# Tuning a nanobody against RecR

The target is recombination protein RecR: MVMVVEEPMDVVAFERGKKYQGVYHVLHGRISPLENIGPDELFINELLSRVKNTKEIIIATNPTMEGEATALYLNKKIKDLPAGRQVKISRLGMGIPTGADLDYADDMTLTQALEGRREI

The starting binder is this nanobody (VHH): QVQLVESGGGLVQAGDSLTLSCAASGRTPFFYNTGWFRQHPGKEREFVASISWIDDSTYYADSVKGRFTISRDDVKNMVYLQMNSLKPEDTAVYYCAAGLTLRGPRDEEGYDYWGQGTQVTVSS

The two are predicted to dock like this:
Amino acid sequence: MVMVVEEPMDVVAFERGKKYQGVYHVLHGRISPLENIGPDELFINELLSRVKNTKEIIIATNPTMEGEATALYLNKKIKDLPAGRQVKISRLGMGIPTGADLDYADDMTLTQALEGRREI
Amino acid sequence: QVQLVESGGGLVQAGDSLTLSCAASGRTPFFYNTGWFRQHPGKEREFVASISWIDDSTYYADSVKGRFTISRDDVKNMVYLQMNSLKPEDTAVYYCAAGLTLRGPRDEEGYDYWGQGTQVTVSS
């Protein structure tokens, strides 16, 4: 089980809740046209190399326009891989306010978002 | 600062094909969507087709579905509109547009940059 986050500090937020038992993948950014940040700026290829050995990928990018665009992009790229048909892809669940960074959410809110994640 | 430039327009006969190209010049951001709109003489601009740079989703106006194909080339940063089985009612100025938001790919309000347009004339 791999949880995909935008920044290293997002790992700290989820580890504080002590509910998640899997490993992380840090993108070190998000797709942002306004900031001229495209997919090639992110650690996406490294994530794609891990898909064949992964049962579930949880896309935990922020619930922002950029985070949702990044989630859509990842979903497409994973599903285009030969191994991508065997992996479950989930998006972080409800309870995190639109536009909020994960660093602002409290432990209960992050736990509820993880438990309420939806397969996409 | 960003300029979208259409090319490939011209005069053709009904049943012919044309390919329109859209190039971005200057310091171009990563766009969410690129689309084609057209304006008939004396009418408002209407949606033709769009493609997402995020997941390659495509959208078409009903009047062109099955005849037109939108595609993109990541290496050249180009978007193409292949127009087949052209009809006189396809005569219009065709505009390339690009957007920085995920708002409706069919709506003009979702597009922030516009080209100058290229004329397509289809004679009977």

The site on RecR has two adjoining parts. One is a stretch of loop and helix from Ile31 to Pro39, and the other is a helical face that includes Met65, Glu68, Ala69, Leu72, Tyr73 and Lys76. The nanobody initially meets them with Phe30 and Tyr32 of CDR1, Ile54 and Asp55 of CDR2, and Leu100 and Leu102 of CDR3. Numbering is sequential along each chain and follows no antibody scheme.

Every structure and binding outcome here comes from computational prediction, and none is measured. Each trial makes substitutions in the template, meaning the best design so far, and is compared with it.

## CDR1 and CDR3 around the target's Pro33 and Ala69

Trial 1 changes leucine 102 to isoleucine, and the predicted effect on binding is negative. Leu102 rests against the target's Met65 and Ala69, whereas the variant cannot be placed reliably. Isoleucine is similarly hydrophobic but branches closer to the backbone, so shape may matter here.

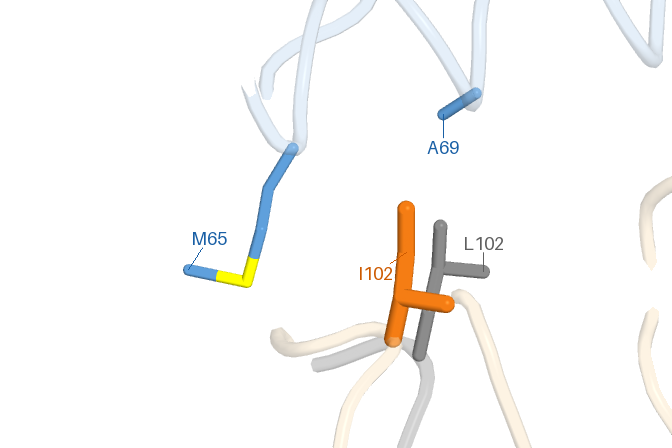
Leucine 102 to isoleucine, with the old side chain in gray, the new one in orange and the target's Met65 and Ala69 in blue. These views use one predicted model apiece and draw its polar contacts as dashes; the text goes by what most predictions agree on, which may be fewer bonds.

Trial 2 modifies the binder through tyrosine 32 to phenylalanine and aspartate 107 to arginine, and its predicted affinity falls. Tyr32 spans the target's Pro33, Met65 and Ala69, while Asp107 in CDR3 has no lasting contact. The variant's binding mode is uncertain, and either the missing hydroxyl or the reversed charge could be responsible.

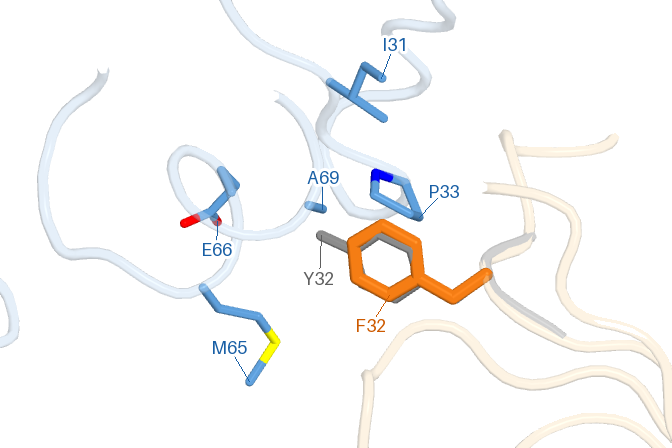
Tyrosine 32 to phenylalanine, overlaid on the earlier pose near the target's Pro33, Met65 and Ala69.

In trial 3, the phenylalanine 30 to leucine variant is expected to bind worse than the template. Phe30 lies against the target's Ile31, Pro33, Gly38 and Pro39 and makes a backbone hydrogen bond to its Asn36. No dependable arrangement emerges with leucine, which may cover this surface less well than a broad ring does.

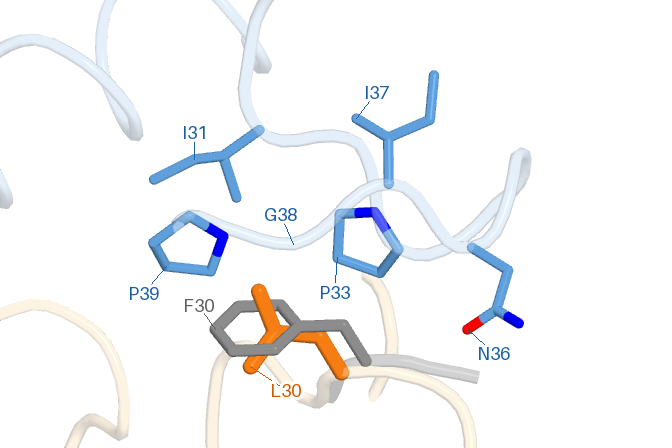
Phenylalanine 30 to leucine beside the target's Ile31, Pro33, Asn36, Gly38 and Pro39.

Trial 4 takes tyrosine 32 to leucine, with a negative effect on computed binding. The complex is too uncertain to show new contacts. Plausibly, the shorter side chain cannot bridge from the target's Pro33 to its Met65 and Ala69 as tyrosine does.

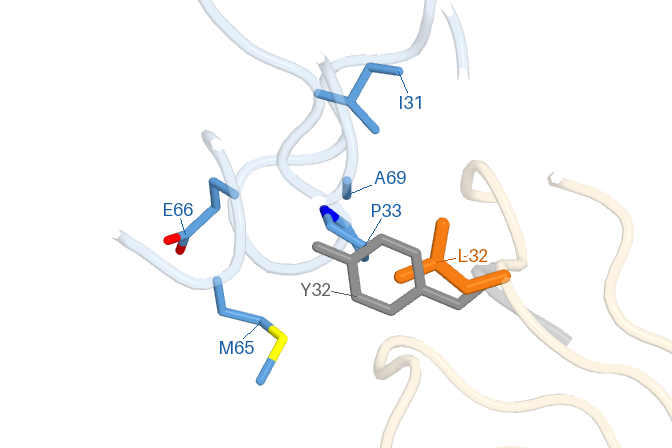
Tyrosine 32 to leucine near the target's Ile31, Pro33, Met65 and Ala69.

Trial 5 alters CDR3 through glycine 110 to lysine, and predicted affinity rises. Neither residue holds a contact with RecR, and the binder's Leu100 even loses its packing against the target's Leu34, so the contacts do not explain the gain. Lys110 joins the template.

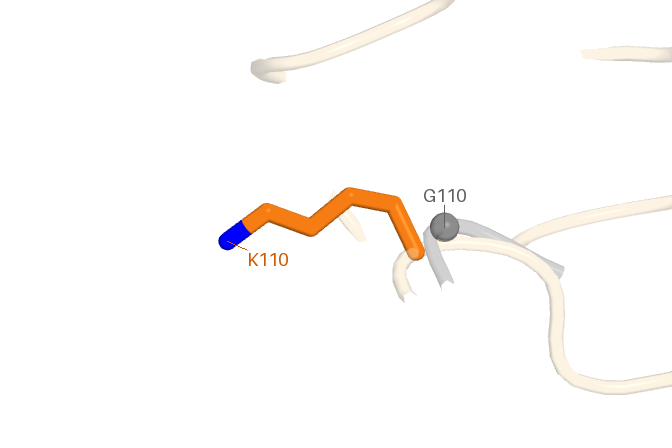
Glycine 110 to lysine, with no target residue close enough to draw.

## The CDR1 rim and the hydrophobic core

Trial 6 combines proline 29 to threonine with isoleucine 54 to leucine, and the variant is predicted to bind far better than the template. Pro29 grazes the target's Pro33 and Asn36, while Thr29 makes no persistent contact. Leu54 keeps the same target partners as isoleucine (Ile31, Ala69, Leu72 and Tyr73), and the binder's Leu100 regains the target's Leu34. A freer CDR1 backbone or a better fit against the helix could be at work, but this trial cannot separate them. Both substitutions are carried forward.

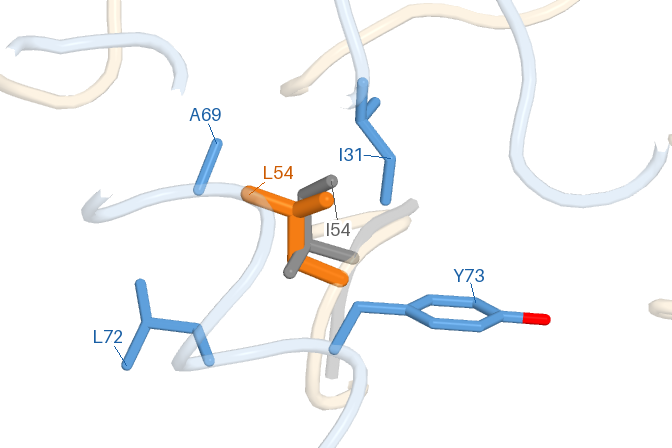
Isoleucine 54 to leucine among the target's Ile31, Ala69, Leu72 and Tyr73.

Trial 7 pairs tyrosine 32 to serine with leucine 102 to valine, and the modelled effect is strongly negative. In the template, Tyr32 now adds a hydrogen bond to the backbone of the target's Ile31, and Leu102 reaches the target's Glu68 as well as Met65 and Ala69. The variant has no trustworthy placement. Both replacements are smaller and probably give up packing, though neither can be blamed alone.

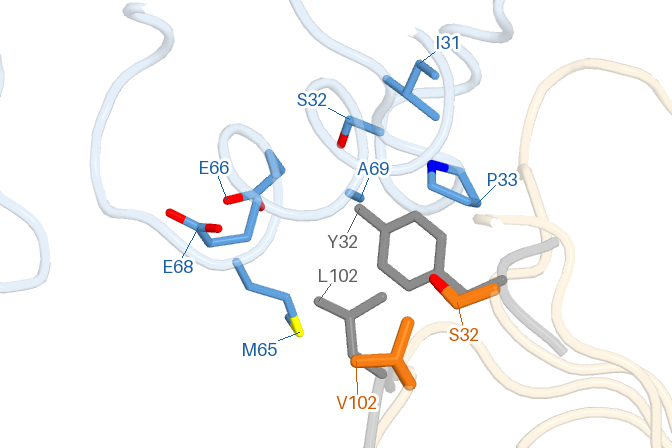
Tyrosine 32 to serine and leucine 102 to valine, overlaid on the earlier pose near the target's Ile31, Pro33, Met65, Glu68 and Ala69.

Trial 8 returns threonine 29 to proline, and expected affinity falls. Proline packs against the target's Pro33 where threonine has no regular partner, so an added contact need not help. Because Leu54 stays in place, the result suggests that Thr29 contributes in this template, perhaps through loop shape.

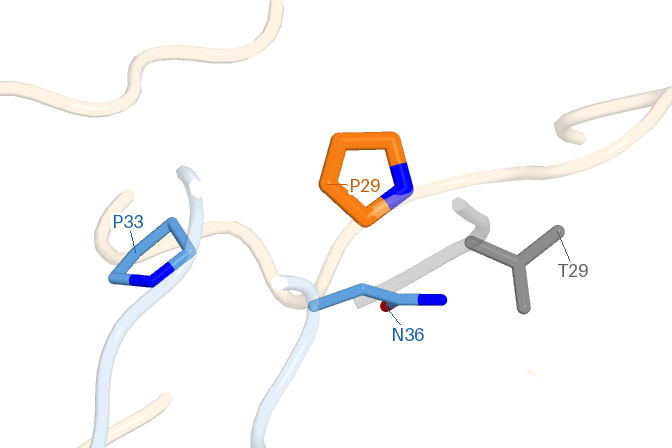
Threonine 29 to proline by the target's Pro33 and Asn36, with the old binder overlaid on the new pose.

## CDR2 against the helical face

In trial 9, the aspartate 55 to asparagine variant is computed to bind worse than the template. Both side chains lie against the target's Lys76. Asparagine keeps roughly the same shape but lacks the negative charge, so weaker attraction to the lysine is a possible cause.

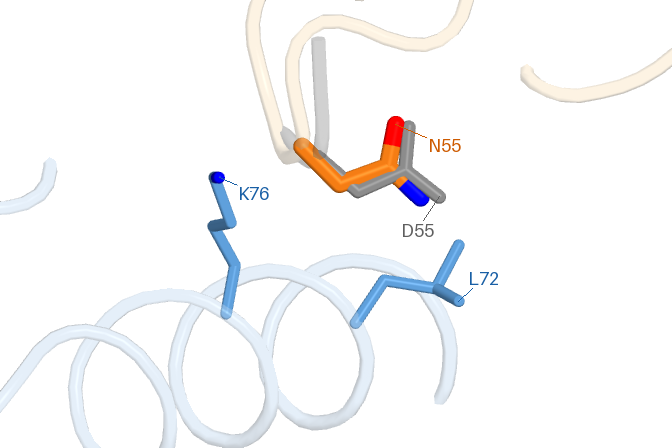
Aspartate 55 to asparagine beside the target's Leu72 and Lys76.

Trial 10 changes leucine 54 to tryptophan, with a large negative effect on predicted binding. Leucine nestles among the target's Ile31, Ala69, Leu72 and Tyr73, while the variant settles into no convincing position. The indole is probably too bulky for that space.

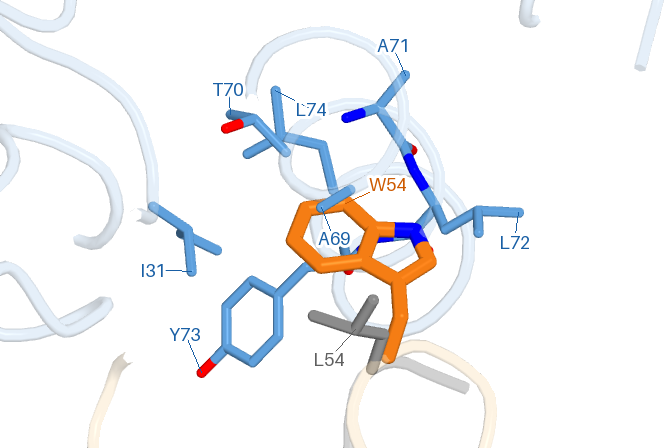
Leucine 54 to tryptophan, overlaid on the earlier pose among the target's Ile31, Ala69, Leu72 and Tyr73.

Trial 11 modifies CDR2 through leucine 54 to phenylalanine and aspartate 56 to tryptophan, and modelled affinity falls sharply. Leu54 occupies the hydrophobic patch, whereas Asp56 only brushes the target's Lys76. The new contacts cannot be read with confidence, so crowding by either ring and loss of the acid all remain possible causes.

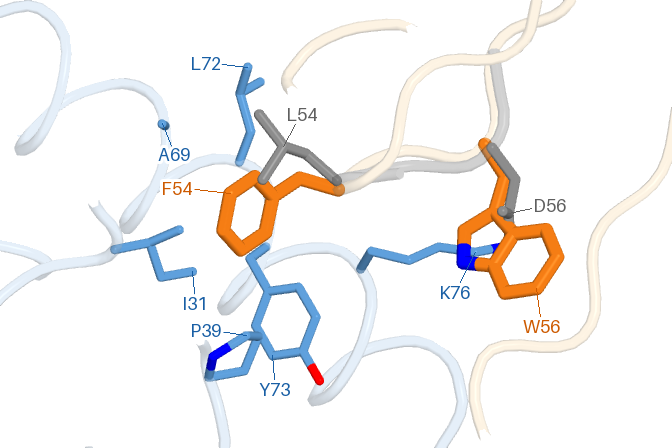
Leucine 54 to phenylalanine and aspartate 56 to tryptophan, overlaid on the earlier pose near the target's Ile31, Leu72, Tyr73 and Lys76.

## The edges near the target's Asn36 and Glu68

In trial 12, the threonine 28 to isoleucine variant is predicted to bind far worse than the template. Thr28 in CDR1 only skims the target's Pro33 and Asn36, and the variant's placement is unresolved. Such light contact does not explain so large a loss, though the small polar side chain may help shape the loop.

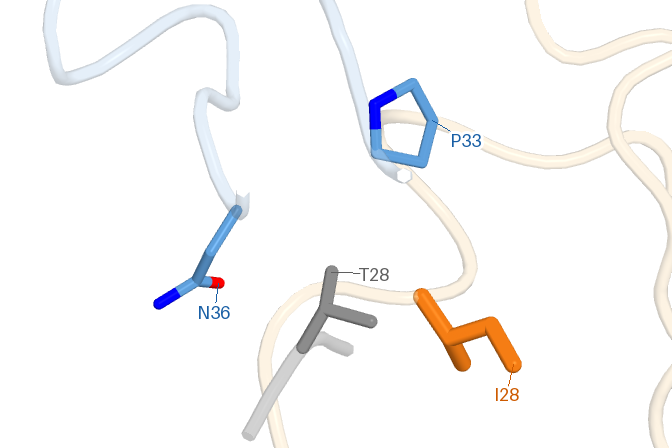
Threonine 28 to isoleucine, overlaid on the earlier pose by the target's Pro33 and Asn36.

Trial 13 takes arginine 103 to tyrosine in CDR3, and the computed effect on binding is positive. Arginine has no stable partner on RecR, while tyrosine lightly meets the target's Glu68. The ring may add a little cover at the rim, although that faint contact is thin evidence. Tyr103 enters the template.

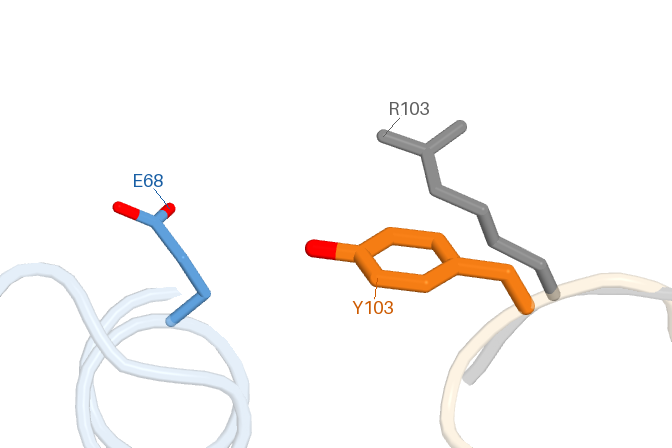
Arginine 103 to tyrosine next to the target's Glu68.

## CDR1 and CDR2 from the target's Pro33 to Lys76

Trial 14 alters the binder through phenylalanine 30 to tryptophan and leucine 54 to phenylalanine, and predicted affinity drops steeply. By now Phe30 rests on the target's Ile31 and Pro39. Tryptophan keeps Pro39 but trades Ile31 for Pro33 and Gly38. The binder's Phe54 misses the target's Leu72, and its Tyr32 loses the hydrogen bond to the target's backbone. Together, the larger rings seem to shift how the nanobody sits.

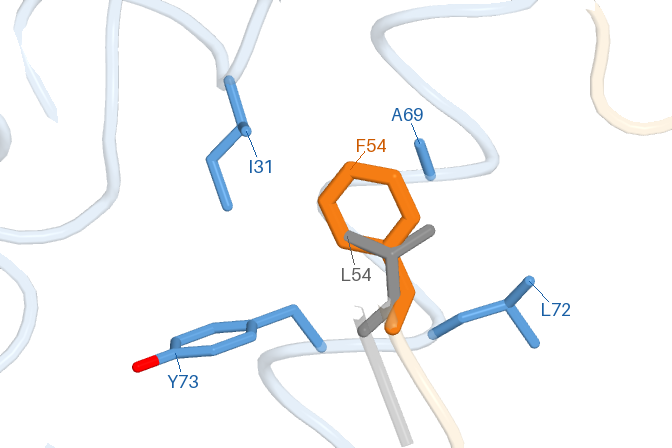
Leucine 54 to phenylalanine with the target's Ile31, Ala69, Leu72 and Tyr73.

Trial 15 repeats aspartate 55 to asparagine, and the variant is expected to bind about as well as the template, which stays unchanged. Contact with the target's Lys76 again survives. The loss seen in trial 9 does not recur with Tyr103 in the binder, so the charge appears to offer no consistent advantage.

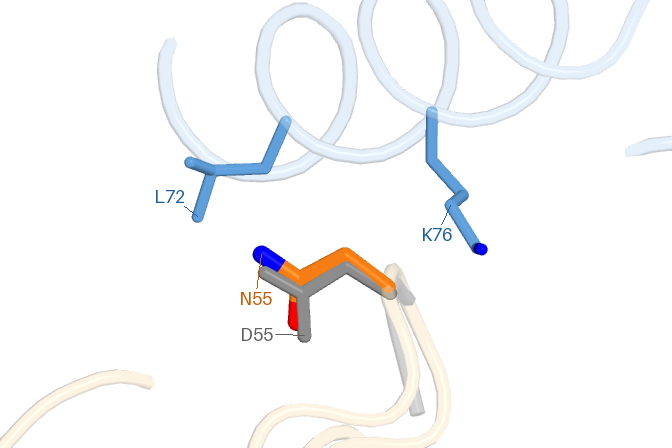
Aspartate 55 to asparagine near the target's Leu72 and Lys76.

Trial 16 revisits threonine 29 to proline, and the predicted effect is roughly neutral. Threonine has no steady contact, and proline now only grazes the target's Pro33 and Asn36. Thr29 stays, but its advantage seems to depend on the rest of the binder.

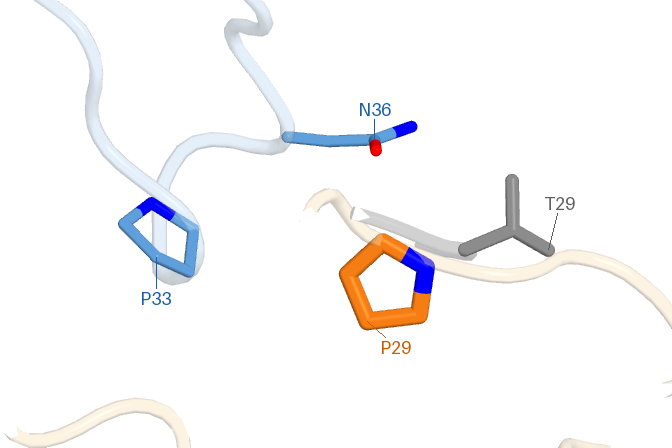
Threonine 29 to proline near the target's Pro33 and Asn36.

Trial 17 changes aspartate 55 to glutamate, and computed affinity falls a long way. Aspartate packs against the target's Lys76, whereas glutamate makes only glancing contact with it and with neighbouring Leu72. In the binder, Phe30 picks up the target's Pro33, but Leu54 loses the target's Leu72 and Tyr32 loses its hydrogen bond. Since asparagine costs less, length appears to matter more than charge here.

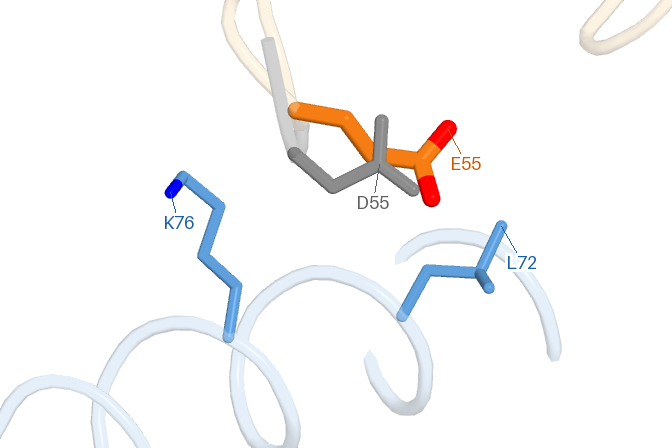
Aspartate 55 to glutamate beside the target's Leu72 and Lys76.

In trial 18, the leucine 54 to glycine variant is predicted to bind far worse than the template. Leucine's hydrophobic packing gives way to faint contact with the target's Leu72, Tyr73 and Lys76. The binder's Trp53 now meets the target's Ile31, its Phe30 exchanges the target's Pro39 for Ser32 and Pro33, and its Asp55 comes away from the target's Lys76. These rearrangements apparently cannot make up for the missing side chain.

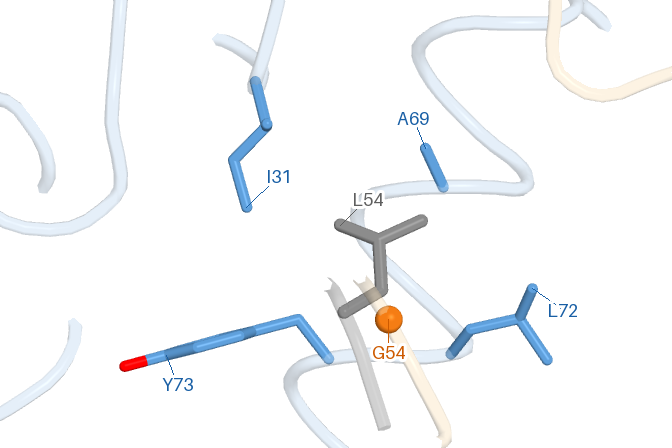
Leucine 54 to glycine among the target's Ile31, Ala69, Leu72 and Tyr73.

## The whole interface

The best design is the template from trial 13: QVQLVESGGGLVQAGDSLTLSCAASGRTTFFYNTGWFRQHPGKEREFVASISWLDDSTYYADSVKGRFTISRDDVKNMVYLQMNSLKPEDTAVYYCAAGLTLYGPRDEEKYDYWGQGTQVTVSS

It carries proline 29 to threonine, isoleucine 54 to leucine, arginine 103 to tyrosine and glycine 110 to lysine, and is predicted to bind far better than the start. Its interface is modelled with confidence. There, the binder's Arg27 makes a backbone hydrogen bond to the target's Asn36, and its Leu100 covers the target's Pro33 and Leu34.

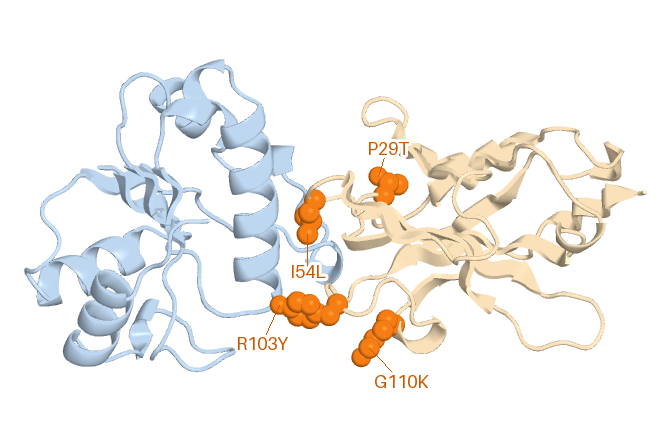
The final complex, with RecR in pale blue, the nanobody in pale orange and the side chains that differ from the start as orange spheres.

For this target, the predictions favor a closely fitted hydrophobic core. That means phenylalanine at binder position 30 against the target's Ile31 and Pro39, and tyrosine at 32 to bridge both parts of the site and hydrogen-bond to the target's backbone. Leucine suits position 54 among the target's Ile31, Ala69, Leu72 and Tyr73, and also position 102 along its Met65, Glu68, Ala69 and Leu72. Facing the target's Lys76, position 55 does best with a short polar side chain, with aspartate the safer choice.

The predictions disfavor aromatic rings or glycine at binder position 54, a longer acid at 55, leucine at 30 or 32, and isoleucine at 28 or 102. They favor keeping the core side chains at their present size and looking for gains around them, as with Tyr103 and Lys110.